# Mutating a nanobody against a Polynucleobacter response regulator

A phenylalanine on a helix of the target, a DNA-binding response regulator from Polynucleobacter, gathers side chains from the starting nanobody's CDR1 and CDR2 loops around its ring. Nearby, CDR3 runs along a target strand. All structures and binding effects described here are computed predictions, not measurements.

Target sequence: MHSVSLLIVDDHPVYRDALHQFLTRKFFSSGNQVFSANSITEGLQIVRSQKSSWIILLDLLIPDSENQLFGIKEFKKLDEVVAIAAISGLEEENLEKECLEAGCSIFIPKSSDTSYIYESLCNLMGLSSENSKLEPLTDRQKQILTHISNGDSNKMIAYSLNISEQTVKIHLGDIFKKIKVFNRTQAVIKAKENGWV

Starting nanobody: DVQLVESGGGLVQAGGSLRLSCAASGFTFITDIEYWGRQAPGKGREWVSGILVSDGETAYASSVKGRFTISRDNAKNTLYLQMNNLKPEDTALYYCARSVRVPTTGSRYAYWGQGTQVTVSS

Predicted starting complex, target first:
């Protein structure tokens, strides 16, 4: 993607400013400009007025949103928006699936560190190398990946493996980082493509 | 009133040089980045070069690296682009821009100039 701009839409000023400064530094040498808005309304105005192709980093808990999917649907209407990354502090079981179905490209937990957010955006933009060597999955990680490929919930996986649900979440986070995916759906696709399951 | 005014464009033969200027006025907000972009006929906008205000770090698109040099004159509030060894594919409308922070909202966006035409013949 040539001339791609990033727009952070988040009403939390400390988080928004910190993320903006971090991403500005990281994307400076590649020429990807970083913008920010404190509302969906302002974000839409920026996209319409600042000629570019856009990736939107959208906080789902923003005050001018009618529901968790509102911003995704509104930004998706704009042809200049090429991708939407949903960022959420919510841990609702179906939220990620609903966001992807509504048209977002990736779902990022707001608890993620800034390096994970940067790597996620690079993959979305196609800036990361396809030829990066992946570390081998452990037997435990393969077991968990097989469970999610079968549609098993974290509770079902925890029961099957005789571990806590929190431990399952930690393993999933580690798996996602290791195989360079951003969500459960992408993990299943990549596992099937590579024959890991 | 915030203004960015480009000048220095024109017609030049391949292999030639031009120096673009961008005079800025009316800015009271914090500027994060000053940069040049260009738009060739029938093409989308392309980022050309930028300078990070905080430490003066510069960056260039691969298509212009080694031929173009970005610089600032703080006293004149002016951004420059020295363009050497120009090629026909450098023909475009060249824009300067600033990324700024709005103090009251923390929102960040860019101001753009109108652009100055550069045409490289043969």
């Amino acid at each position: 993607m040539h001339s791609v701009s990033l727009l952070i839409v988040d009403d939390h000023p400390v988080y928004r400013d910190a993320l903006h400064q971090f991403l500005t530094r990281k994307f400076f040498s590649s020429g990807n400009q970083v913008f920010s808005a404190n509302s969906i309304t302002e974000g839409l105005q920026i996209v319409r007025s600042q000629k570019s192709s856009w990736i939107i980093l959208l906080d789902l808990l923003i005050p001018d949103s009618e529901n968790q999917l509102f911003g995704i649907k509104e930004f998706k209407k704009l042809d200049e928006v090429v991708a939407i990354a949903a960022i959420s502090g919510l841990e609702e079981e179906n939220l990620e699936k609903e966001c992807l179905e509504a048209g977002c490209s990736i779902f990022i937990p707001k608890s993620s560190d800034t390096s994970y957010i940067y790597e996620s955006l690079c993959n979305l933009m196609g800036l990361s190398s396809e030829n990066s060597k992946l570390e081998p999955l452990t037997d435990r990680q393969k077991q968990i990946l097989t469970h999610i490929s079968n549609g098993d919930s974290n509770k079902m996986i925890a029961y099957s493996l005789n571990i806590s649900e929190q431990t399952v979440k930690i393993h999933l986070g580690d798996i996602f980082k290791k195989i360079k995916v951003f969500n459960r759906t992408q993990a299943v696709i990549k596992a099937k493509e590579n024959g890991w399951v | 009133d915030v203004q960015l005014v480009e000048s220095g464009g024109g017609l030049v033969q391949a292999g030639g040089s031009l120096r673009l200027s961008c005079a800025a006025s009316g800015f009271t907000f914090i500027t994060d980045i000053e940069y040049w972009g260009r738009q060739a006929p029938g093409k989308g906008r392309e980022w050309v070069s930028g300078i990070l205000v905080s430490d003066g770090e510069t960056a260039y698109a691969s298509s212009v690296k080694g031929r173009f040099t970005i610089s600032r004159d703080n006293a004149k509030n002016t951004l420059y682009l020295q363009m050497n060894n120009l090629k026909p594919e450098d023909t475009a409308l060249y824009y300067c821009a600033r990324s700024v922070r709005v103090p009251t909202t923390g929102s960040r966006y860019a101001y753009w100039g109108q652009g100055t035409q550069v045409t490289v013949s043969s």

Numbering is sequential along each chain and follows no antibody scheme. Every mutation is made in the binder's parent sequence, meaning the best design so far.

1. Binder T58 only grazes target F28, and binder S99 does the same to target Q33. What do T58P and S99R do together? The mutant is a far poorer predicted binder, with no reliable pose. Proline may distort the backbone, or arginine may crowd the interface.

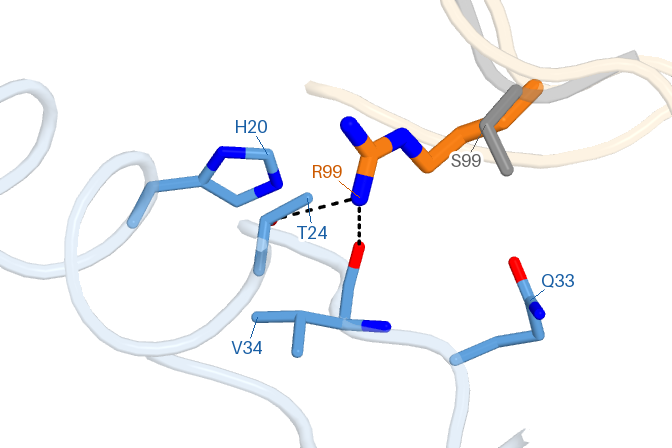
S99R near target H20, T24, Q33 and V34, with the old side chain gray, the new one orange and target residues blue. Dashes in these pictures mark polar contacts in a single prediction; the text counts only contacts that most of the models share.

2. How does G50T with S107Y fare, given that the glycine brushes target F28 and the serine hydrogen-bonds to target E42? It underperforms badly in silico. No convincing complex emerges, perhaps because one or both positions lack room for a larger residue.

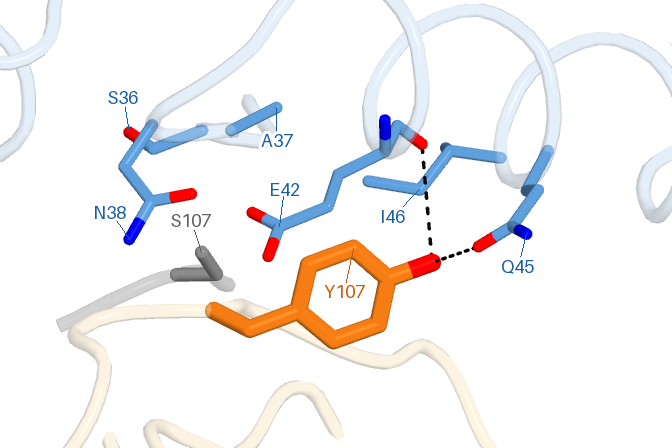
S107Y beside target S36, N38, E42 and I46.

3. In CDR3, Y109 rests against target F35 and I46. Does removing its hydroxyl through Y109F matter? The mutation is predicted to be tolerated, without gain, and is not kept. Phenylalanine retains only the I46 contact, so the hydroxyl seems dispensable.

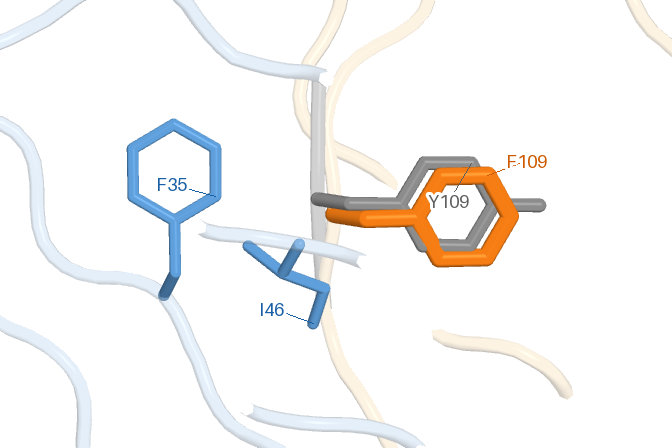
Y109F with target F35 and I46.

4. What follows from S99G and T105V, where the serine skims target Q33 and the threonine makes a backbone hydrogen bond with target R16? The mutant is level with the parent sequence, which stays. Glycine makes no steady contact, valine only brushes the target, and binder I33 leaves target T24, suggesting that the lost contacts are minor or compensated.

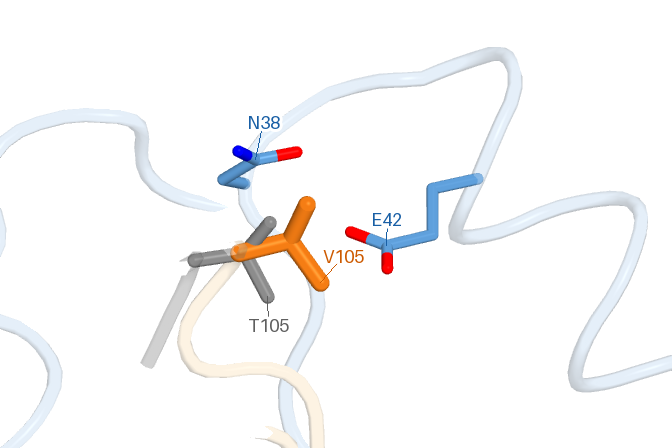
T105V near target N38 and E42.

5. Binder A110 lies against target F35. What is the effect of A110T? It is predicted to be severely damaging. The binder cannot be placed with confidence, plausibly because a branched, polar side chain does not fit where a methyl group meets the ring.

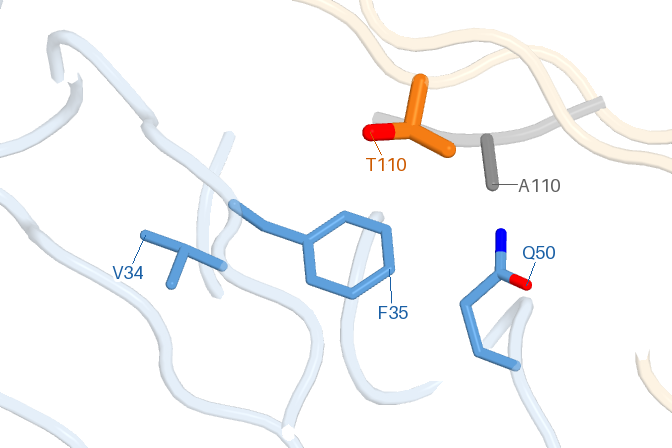
A110T with target V34, F35 and Q50.

6. Binder D32 grazes target H20, while binder R108 forms a salt bridge with target D17, leans on and hydrogen-bonds to H20, and pairs backbones with S36. How do D32P and R108Y fare together? The mutant is far inferior by the score. It has no dependable pose, so contacts cannot show which mutation is responsible.

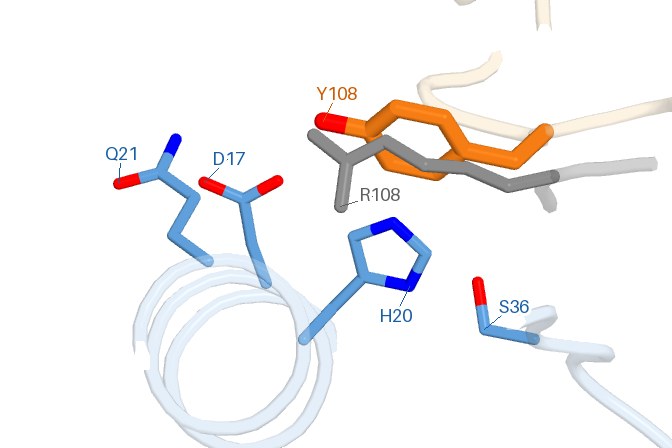
R108Y among target D17, H20, Q21 and S36.

7. What about R108Y alone, replacing the same arginine at target D17, H20 and S36? This mutant is a better predicted binder and becomes the parent sequence. Tyrosine gives up the salt bridge but keeps the backbone bonds and nestles against target H20 and F35, while binder D32 gains a hydrogen bond to H20. Aromatic packing probably suits this spot, and the previous loss now points to D32P.

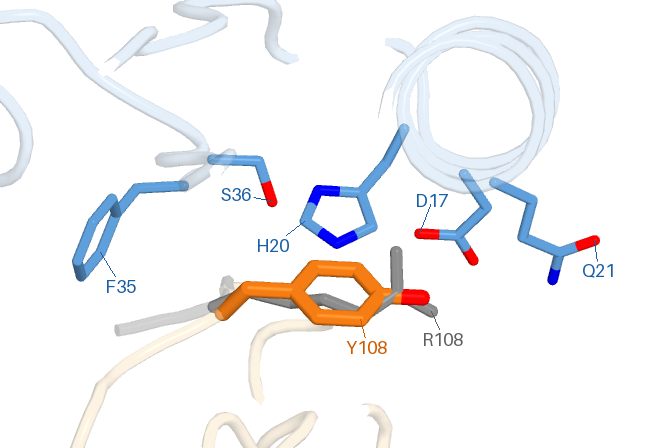
R108Y with target D17, H20, F35 and S36.

8. In CDR2, E57 now simply leans on target F28. What does E57I change? Predicted binding is about the same, and the parent sequence stands. Isoleucine also meets F28, so the contact apparently needs no charge.

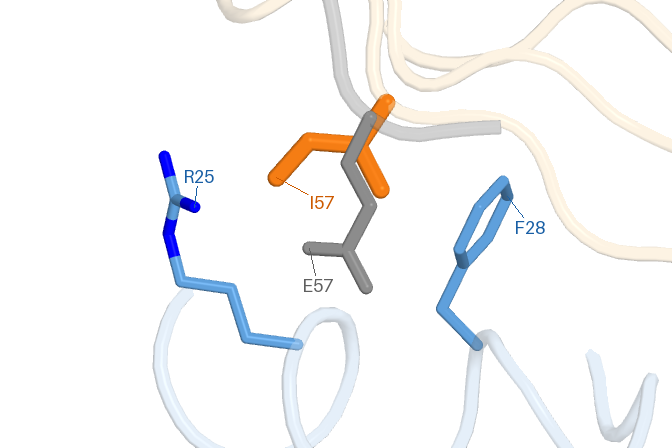
E57I beside target R25 and F28.

9. Binder I33 touches target T24 and F28, and binder L52 also meets F28. What comes of I33W with L52F? The pair makes little difference in silico and is dropped. Tryptophan shifts to target Q33, phenylalanine covers target T24, R25 and F28, and binder D32 loses its hydrogen bond. Gains and losses may cancel.

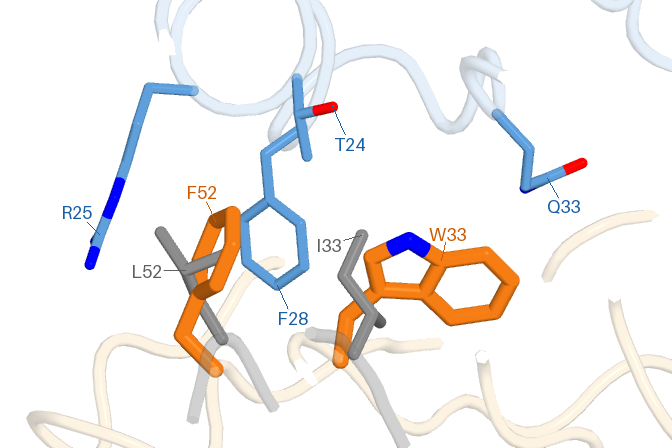
I33W and L52F with target T24, R25, F28 and Q33.

10. How does L52K fare, putting a charge where leucine meets target F28? It is neither superior nor inferior by the score, so leucine stays. Lysine still lies against the ring, presumably through its hydrocarbon stem.

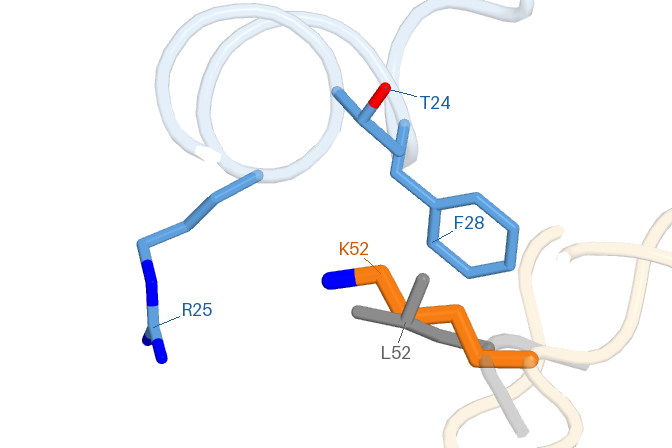
L52K near target T24, R25 and F28.

11. Binder D32 hydrogen-bonds to target H20, whereas binder T104 has no lasting partner. What do D32E and T104D bring? The mutant is expected to be a stronger binder, and both mutations carry forward. Glutamate keeps the H20 bond and adds a hydrogen bond and packing with target T24, which binder I33 releases. Its longer reach is the likely reason, though D104, still without a steady contact, may contribute.

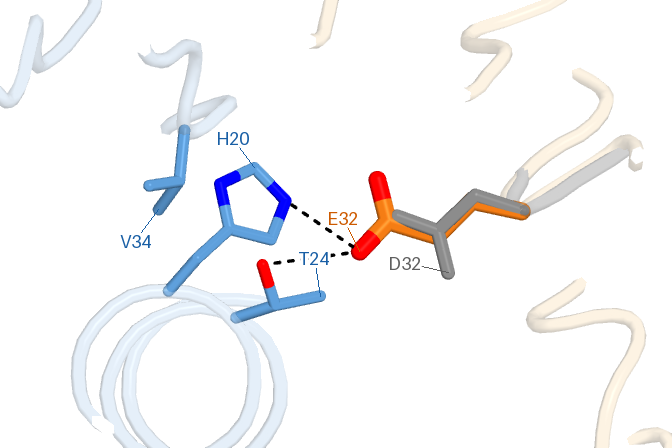
D32E with target H20, T24 and V34.

12. Binder S107 hydrogen-bonds to target E42, and binder Y108 engages target H20, F35 and S36. What happens with S107M and Y108L? A much weaker binder is expected. No trustworthy pose remains, possibly because serine's small polar side chain, tyrosine's flat ring or both help seat CDR3.

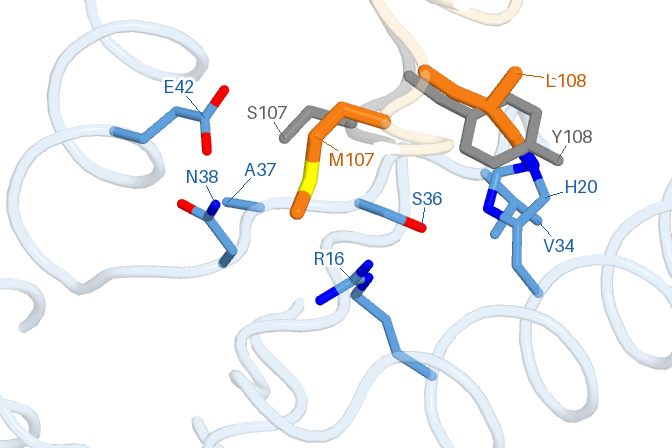
S107M and Y108L among target H20, S36, N38 and E42.

13. In CDR2, S54 scarcely reaches target R25. Does S54V alter the prediction? The mutant matches the parent sequence in silico and is not adopted. Valine also scarcely reaches R25, suggesting a peripheral position, although binder I33 regains target T24.

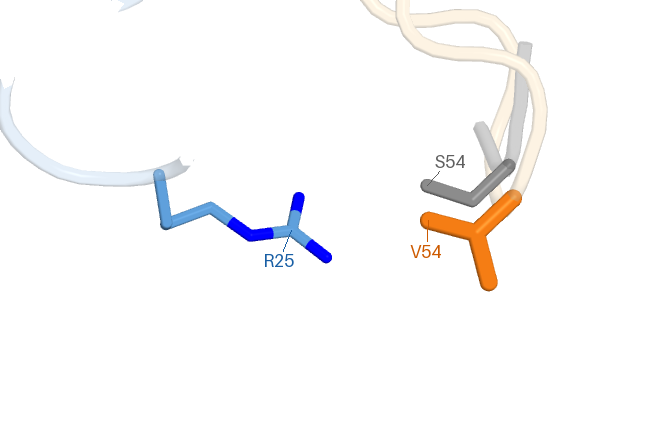
S54V beside target R25.

14. What results from D55Y and S107G, when the aspartate forms a salt bridge with target R25 and the serine bonds to target E42? The mutant is a poorer predicted binder and is set aside. Tyrosine rests against R25, and glycine only skims target S36. Binder T105 picks up a hydrogen bond to E42, apparently too little to replace the lost polar contacts.

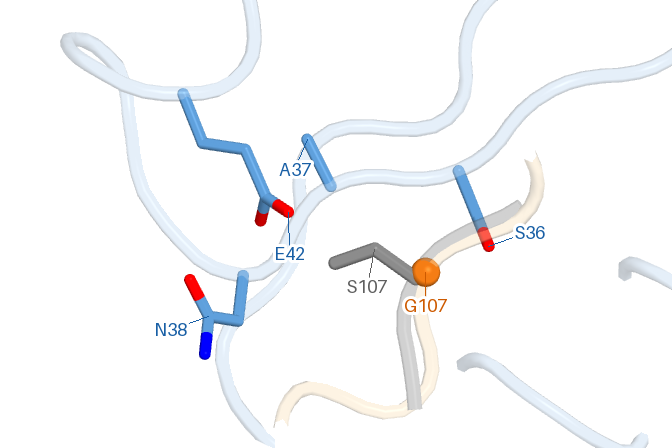
S107G near target S36, A37, N38 and E42.

15. Binder R101 forms a salt bridge with target D17, while binder Y109 by now only brushes target F35 and Q50. How do R101K and Y109I fare? The mutant outperforms the parent sequence in silico and replaces it. Lysine keeps the salt bridge, and isoleucine settles against target I46. Binder S107 gains a hydrogen bond to the target's N38 backbone, and binder Y108 regains a backbone bond with target S36. CDR3 may sit more snugly, but neither mutation can be credited alone.

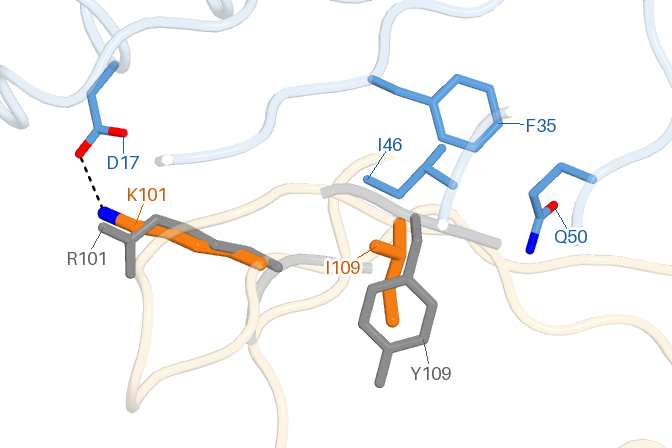
R101K and Y109I with target D17, F35, I46 and Q50.

The best design overall carries D32E, R101K, T104D, R108Y and Y109I. It is a far better predicted binder than the starting nanobody, and its interface is modelled with moderate confidence.

Final nanobody: DVQLVESGGGLVQAGGSLRLSCAASGFTFITEIEYWGRQAPGKGREWVSGILVSDGETAYASSVKGRFTISRDNAKNTLYLQMNNLKPEDTALYYCARSVKVPDTGSYIAYWGQGTQVTVSS

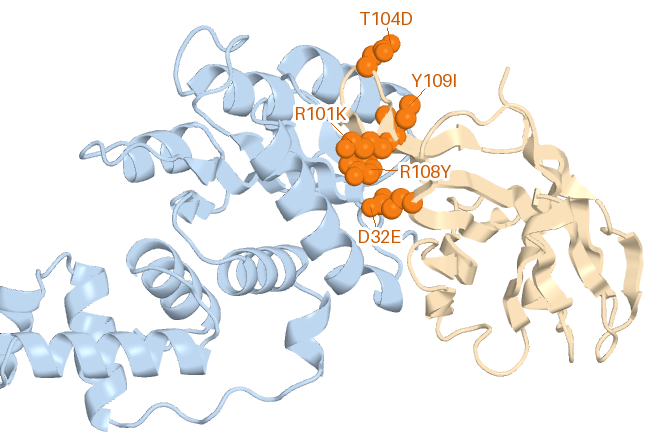
The whole final complex, with the target pale blue, the binder pale orange and side chains that differ from the start as orange spheres.

Against this target, the predictions favor a CDR3 that pairs its backbone with target S36 and sets a tyrosine at binder position 108 against target H20 and F35. Around it, they favor a small hydrogen-bonding residue at 107 for target N38 and E42, a hydrophobic one at 109 for target I46, alanine at 110 for target F35, and a positive charge at 101 for target D17.

Along the helix, the favored binder has glutamate at 32 reaching target H20 and T24, and keeps aspartate at 55 opposite target R25, though both preferences rest on paired mutations. Target F28 accepts varied side chains with nonpolar surface from binder positions 52 and 57.

The predictions argue against threonine at binder position 110 and proline at 32. Less certainly, because these mutations come only in pairs, they also disfavor replacing S107 or introducing G50T, T58P, S99R or Y108L.